# Fitting an Antibody to a RidA Surface

A surface that mixes hydrocarbon side chains with charged ones poses a chemical problem: a binder must cover the former without depriving the latter of water or polar partners. Here the surface belongs to a RidA family protein from Hyphomicrobiales, and the binder is an antibody Fv. All structures and binding effects are computed, and none has been tested experimentally.

Target: MRNRIFSGAPSEAIAGYAKAVIDGSTIYVSGTTGRDPVTNEFPEDPAQQARNALSSINDTLRQAGSSLADAIVSRVFVTDAEAASSVIPVLGEVFGDIRPTSTFLICQIPAPGARVEIEITASRSGSVVPG

Starting antibody: VH: QVQLVQSGAEVKKPGASVKVSCKASGYTFTNYFTNWVRQAPGQGLEWMGWINPKLGITDYAQKVQGRVTMTADTSTSTAYMDLRSLRSDDTAVYYCARGSIKNILYGMDVWGQGTTVTVSS VL: DIVMTQTPLSLSVTPGQPASISCKSSQSLVLLKDDRYLYWYLQKPGQPPQLLIYEASNRASGVPDRFSGSGSGTDFTLKISRVEAEDVGIYYCMQALRLPYTFGQGTKVEIK

Structure prediction before any mutation:
Amino acid sequence: MRNRIFSGAPSEAIAGYAKAVIDGSTIYVSGTTGRDPVTNEFPEDPAQQARNALSSINDTLRQAGSSLADAIVSRVFVTDAEAASSVIPVLGEVFGDIRPTSTFLICQIPAPGARVEIEITASRSGSVVPG
Amino acid sequence: QVQLVQSGAEVKKPGASVKVSCKASGYTFTNYFTNWVRQAPGQGLEWMGWINPKLGITDYAQKVQGRVTMTADTSTSTAYMDLRSLRSDDTAVYYCARGSIKNILYGMDVWGQGTTVTVSS
Amino acid sequence: DIVMTQTPLSLSVTPGQPASISCKSSQSLVLLKDDRYLYWYLQKPGQPPQLLIYEASNRASGVPDRFSGSGSGTDFTLKISRVEAEDVGIYYCMQALRLPYTFGQGTKVEIK
């Protein structure tokens, strides 16, 4: 059986997606952009967008009793080489001891002002280990 | 007032089952995980598992995996822990404790009074 | 599982004197730069545990300011600046970074 987490964003209903899907021990978190959680605007600094996106992803994982510490796959999308250079140190800081698999691409992101989008898959391996 | 009230003490024989209840009041039940933590006599604290009552998701500690079922009734704001195939080393005080789903960093901030389960032949 | 190791396991303290308890984890409890998944609980005699410190250094509501927590990474400390009679009990650290949540062995604090 699968469970779904919704953030309540209108786009979830319009485009037919969930913020996350929980399938057994595995949690799939949708690509997340880096809006400021208070102003709902994109910071100009791509590093700050990456921090906001990872914080939002972590909040979603916490609802499933997990965290970024359980990340096994990371996909990071940035809009240009300048954004890539700014975001790499943030990824090193957060994932340095976690070491998920990584895909890192330069591509267009549909939301105006978004320079970073991050998709995470996590596993609650400690919670489903047979006794 | 925020409160967790647990069912009374139980005495069981090996191989039996026990179901402990935890009634929540004074807060929105579905905004909090309900954790279960046990403490054998003279021993430390052992986390057994939790339930997210909004999503119906559970996670169990390895030591009790396969023998425990945690459920929640949102209409009565009550969590349950059913432990089966009891052994003498399951003798403990069993606590329920809430943890905020939105602010998980606050930890387990409110605990029930505890339920003593004694397993003896 | 993340192993939590407390030292000492027992303290006898003269009233009004400081006490210090160490908690070490088998892996870092830090995430997203500043999120420290380390907690301190006090279990007074005959009572359920009560939360003292969350996120390593924040006092829970109603906890006196003589209690302070510090540390990062794998090394954490709880300090009581002046131990009072009501502080008697067993102190536990706990990590909530990864399931299963795990506790230290406990530190029993008694008054001399």

H: and L: mark the antibody's heavy and light chains, each numbered sequentially; target residues have no prefix. Each variant is compared with the reference, the best design so far.

## Variant 1

Problem: What follows from swapping H:Phe33 to Asp and L:Leu31 to Phe?

Solution: Computed binding goes down sharply. The original residues rest against Gln63 and Leu68, respectively. Added charge or bulk may fit poorly, but no reliable pose emerges to show which.

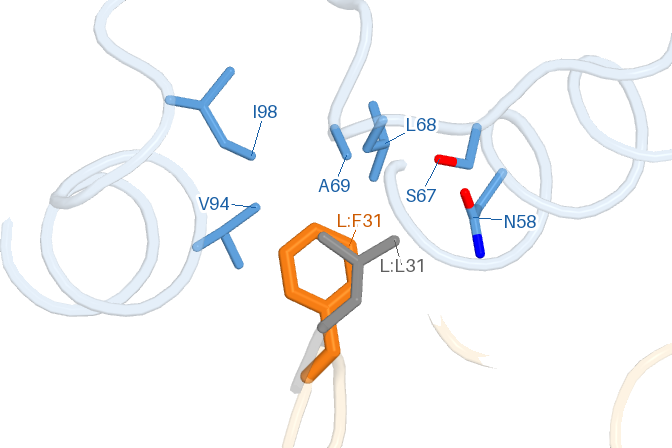
L:Leu31 to Phe near Leu68 and Ala69, with the old side chain gray, the new orange and target residues blue. Only one of the repeated predictions is pictured each time, with dashes for its possible hydrogen bonds; only those that persist from model to model count as bonds in the text.

## Variant 2

Problem: How do H:Ile104 to Val and L:Tyr37 to Phe fare?

Solution: They bring computed binding down. Both new residues touch Arg62, and the L:Ala96 backbone gains a hydrogen bond to it. However, phenylalanine lacks tyrosine's hydroxyl and loses its hydrogen bonds to Asn58 and Arg62, the likelier cost.

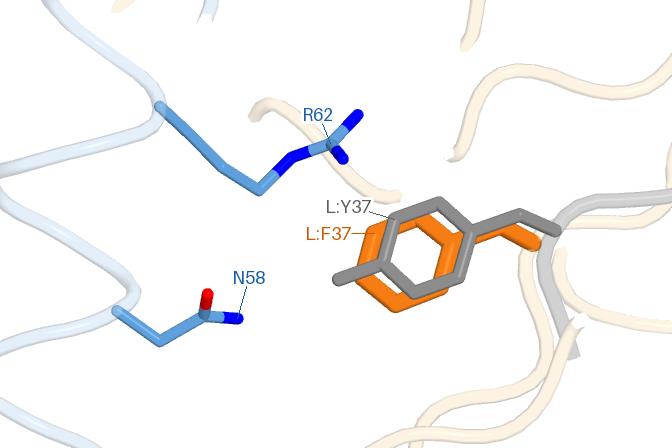
L:Tyr37 to Phe beside Asn58 and Arg62.

## Variant 3

Problem: What happens with L:Leu31 to Arg and L:Arg98 to Gln?

Solution: Computed binding falls steeply, and the antibody cannot be placed confidently. In the reference, L:Leu31 contacts Leu68 and L:Arg98 forms a salt bridge with Asp70. Charging the first position or neutralizing the second could be responsible.

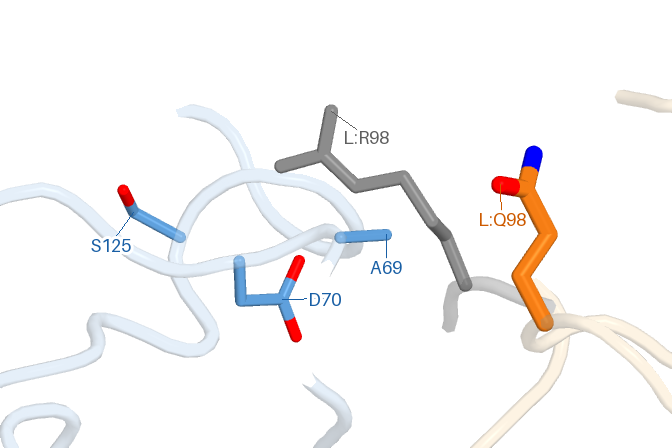
L:Arg98 to Gln near Ala69 and Asp70.

## Variant 4

Problem: What do H:Leu55 to Tyr and L:Leu31 to Gln do?

Solution: Computed binding goes far down. These leucines meet Ile5 and Leu68, respectively, nonpolar partners that may suit the replacements less well. Without a dependable pose, this remains conjecture.

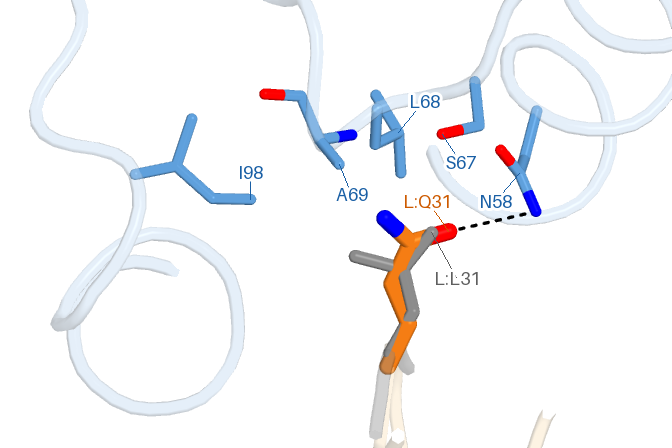
L:Leu31 to Gln near Leu68 and Ala69.

## Variant 5

Problem: Where do H:Leu55 to Gly and L:Lys33 to His lead?

Solution: The drop in computed binding is large, and the pose is uncertain. Glycine removes the side chain touching Ile5, while histidine likely reduces positive charge near Glu93. Their effects cannot be separated.

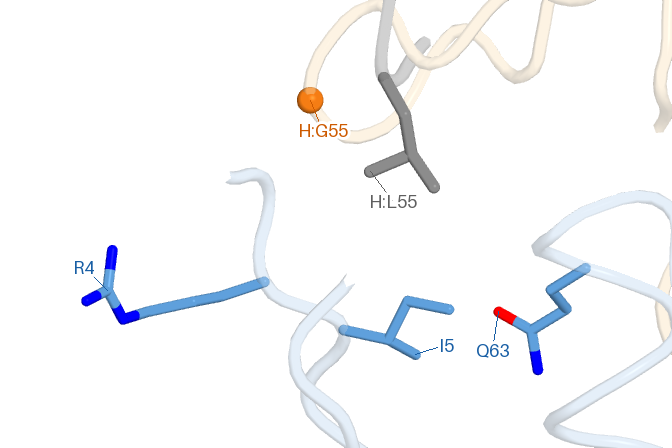
H:Leu55 to Gly near Ile5 and Gln63.

## Variant 6

Problem: What results from L:Leu32 to Thr and L:Leu99 to Gln?

Solution: Computed binding goes down heavily, with no trustworthy pose. L:Leu32 nestles among Leu54, Asn58, Leu68 and Val94, whereas L:Leu99 only grazes Gly65 and Ser127. Putting smaller, polar threonine into that largely hydrophobic patch is the more plausible cause.

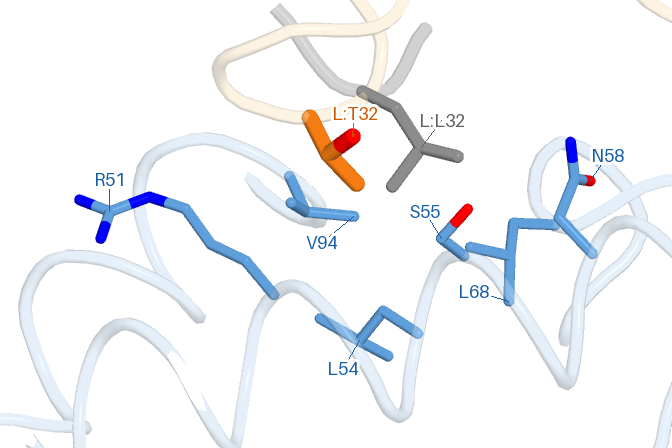
L:Leu32 to Thr among Leu54, Leu68 and Val94.

## Variant 7

Problem: How do H:Ile104 to Pro and H:Leu105 to Pro fare?

Solution: Computed binding goes up, and this becomes the reference. Both CDR-H3 positions give up contact with Arg62, but H:Tyr106 now lies against it, and L:Leu31 reaches Ala69. Proline restricts the backbone, so the pair may favor a useful loop shape.

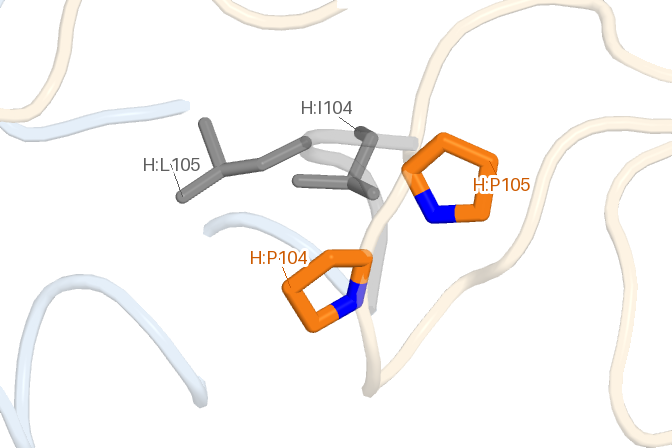
H:Ile104 to Pro and H:Leu105 to Pro, with the old binder overlaid on the new pose.

## Variant 8

Problem: What follows from L:Leu31 to Ile and L:Lys33 to Glu?

Solution: Computed binding holds about level, so the reference stays. Isoleucine preserves the contacts with Leu68 and Ala69. Position L:33 only brushes Glu93 before and after, perhaps explaining why charge reversal is tolerated.

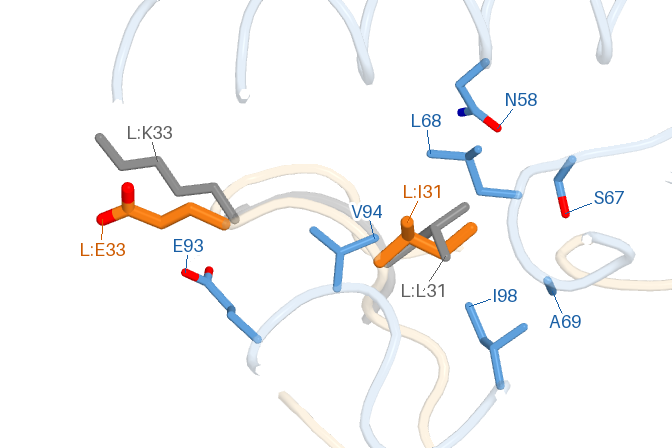
L:Leu31 to Ile and L:Lys33 to Glu near Leu68, Ala69 and Glu93.

## Variant 9

Problem: What happens with H:Asn31 to Asp and H:Gly99 to Leu?

Solution: Computed binding rises, and both swaps enter the reference. Neither position contacts the target consistently, before or after, so any explanation is indirect. Elsewhere, H:Leu55 trades Ile5 for Ile22 and a backbone hydrogen bond to Asn3, H:Ile57 reaches Arg124, and H:Phe33 and H:Asn52 release Gln63.

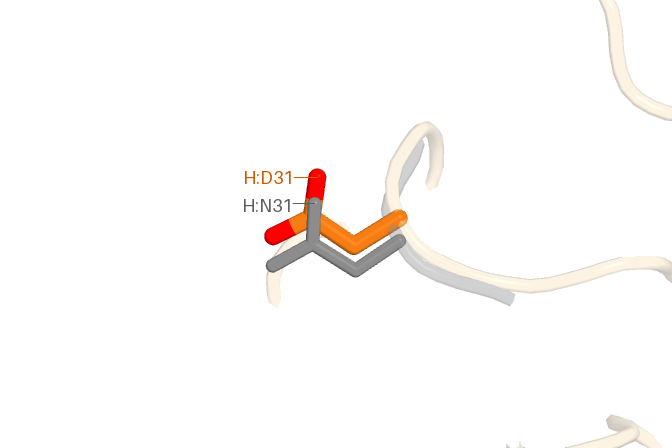
H:Asn31 to Asp, with the old binder overlaid on the new pose.

## Variant 10

Problem: What do L:Leu31 to Ile and L:Asp34 to Gly do?

Solution: They leave computed binding essentially unchanged and are not kept. Isoleucine again covers Leu68 and Ala69, while neither residue at L:34 makes lasting target contact.

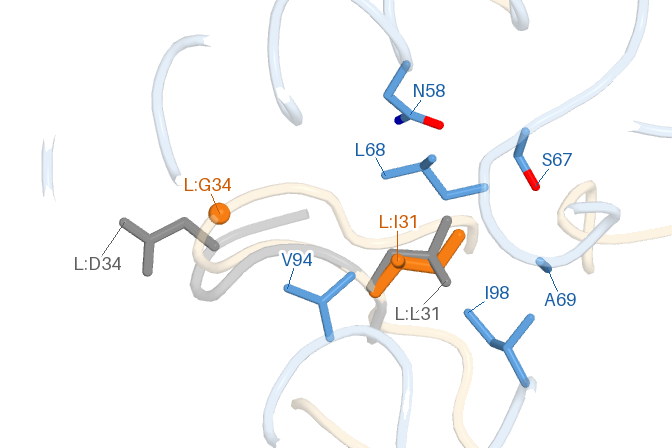
L:Leu31 to Ile and L:Asp34 to Gly, with Leu68 and Ala69.

## Variant 11

Problem: Where do H:Asp59 to Arg and L:Tyr37 to Leu lead?

Solution: Computed binding goes sharply down. Although the new arginine contacts Val128 and the Ser125 backbone, it replaces a salt bridge to Arg124 with neighboring positive charges. Leucine loses tyrosine's hydrogen bonds to Asn58 and Arg62. Both swaps plausibly contribute.

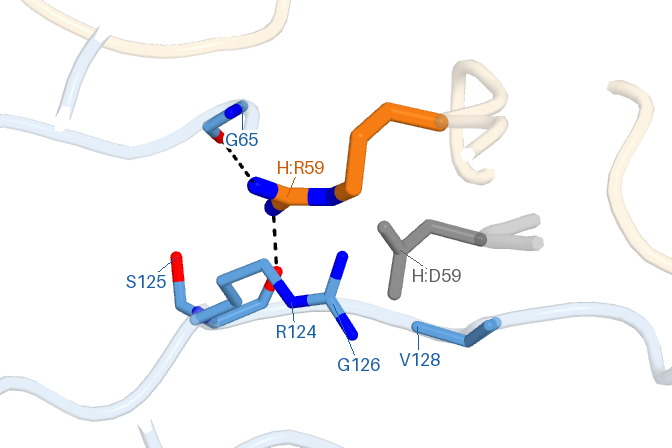
H:Asp59 to Arg near Arg124, Ser125 and Val128.

## Variant 12

Problem: What results from H:Asn103 to Tyr and L:Leu31 to Ile?

Solution: This pair sends computed binding down. Isoleucine retains Leu68 and Ala69 and is tolerated in earlier pairings, casting suspicion on tyrosine. Yet H:103 merely goes from no stable contact to grazing the target's Asp59, which explains little.

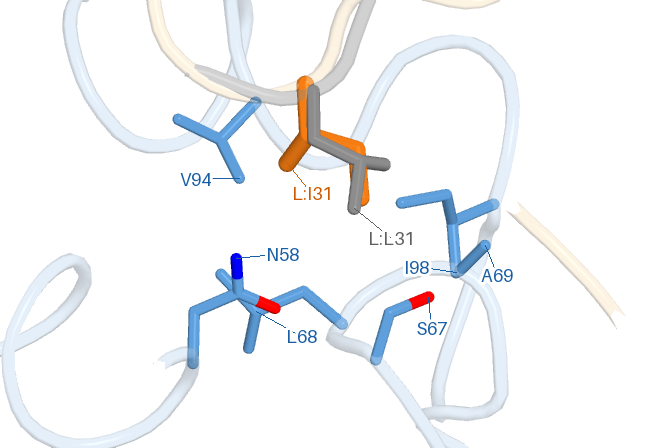
L:Leu31 to Ile near Leu68 and Ala69.

## Variant 13

Problem: How do L:Leu31 to Ser and L:Arg98 to Lys fare?

Solution: Computed binding declines. Serine loses Leu68 and Ala69 and only skims Asn58. Lysine keeps the Asp70 salt bridge but also loses Ala69, suggesting that the charge pair cannot make up for lost nonpolar contact.

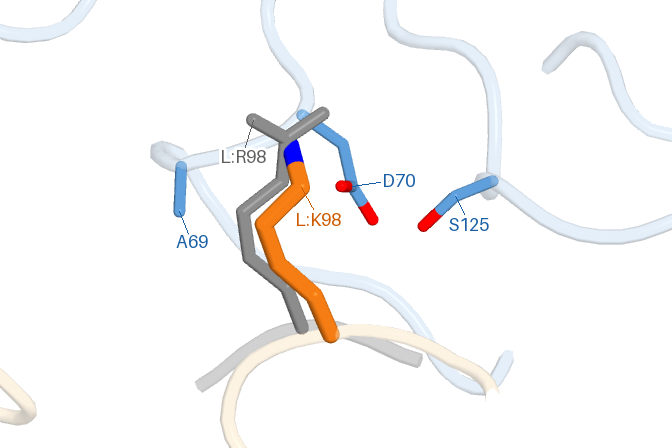
L:Arg98 to Lys near Ala69 and Asp70.

## Variant 14

Problem: What follows from H:Phe33 to Ser and H:Ile57 to Tyr?

Solution: Computed binding scarcely moves, and the reference stands. Serine gives up Gly65, while tyrosine keeps Ile22, Ala64 and Arg124 and adds a hydrogen bond to Arg124. The pose shifts, and gains may offset losses.

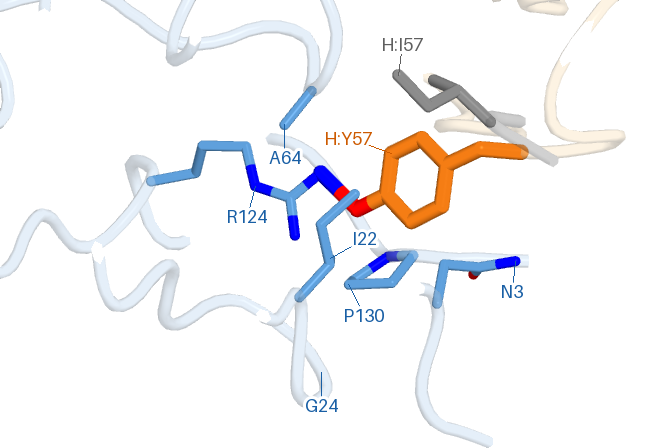
H:Ile57 to Tyr near Ile22, Ala64 and Arg124, with the old binder overlaid on the new pose.

## Variant 15

Problem: What happens with H:Tyr106 to Phe and L:Leu99 to Glu?

Solution: Computed binding stays about the same, and neither swap is kept. The ring meets Arg62 without its hydroxyl, and L:99 still hydrogen-bonds to Ser125 through its own backbone, which may make the side chain less important.

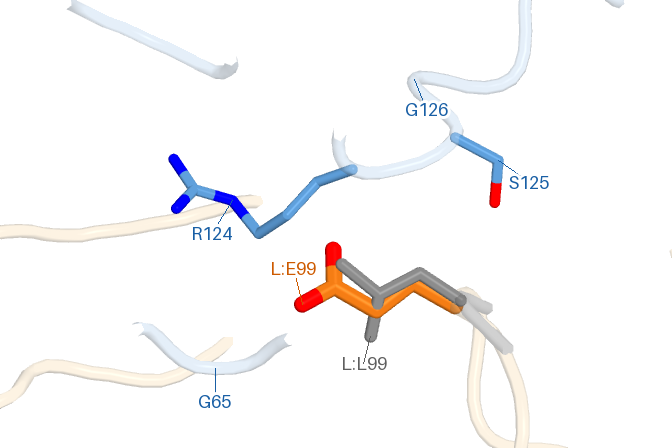
L:Leu99 to Glu near Arg124 and Ser125.

## What the target wants

The best design is variant 9, combining H:Asn31 to Asp, H:Gly99 to Leu, H:Ile104 to Pro and H:Leu105 to Pro. Its computed binding is far above the start's, with moderate confidence in the modeled interface.

Final antibody: VH: QVQLVQSGAEVKKPGASVKVSCKASGYTFTDYFTNWVRQAPGQGLEWMGWINPKLGITDYAQKVQGRVTMTADTSTSTAYMDLRSLRSDDTAVYYCARLSIKNPPYGMDVWGQGTTVTVSS VL: DIVMTQTPLSLSVTPGQPASISCKSSQSLVLLKDDRYLYWYLQKPGQPPQLLIYEASNRASGVPDRFSGSGSGTDFTLKISRVEAEDVGIYYCMQALRLPYTFGQGTKVEIK

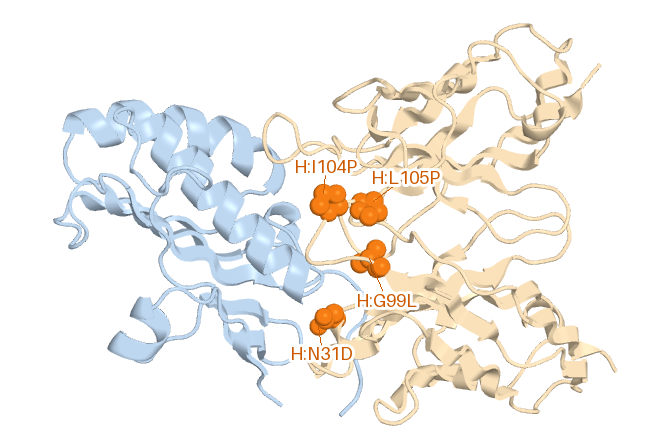
The final complex, with the target pale blue, the binder pale orange and changed side chains as orange spheres.

The predictions favor aliphatic side chains around Leu68: leucine or isoleucine at L:31 and leucine at L:32. H:Leu55 and H:Ile57 cover Ile22, with tyrosine also accommodated at H:57. Target charges are best met by H:Asp59 at Arg124, L:Arg98 at Asp70, and L:Tyr37, L:Glu55 and an aromatic H:106 around Arg62.

They also favor the paired prolines and H:Asp31 with H:Leu99, all without steady target contact. They argue against polar or bulky residues at L:31, a small polar residue at L:32, losing the L:Tyr37 hydroxyl, and positive charge facing Arg124. Because every swap comes paired, these individual preferences remain inferences.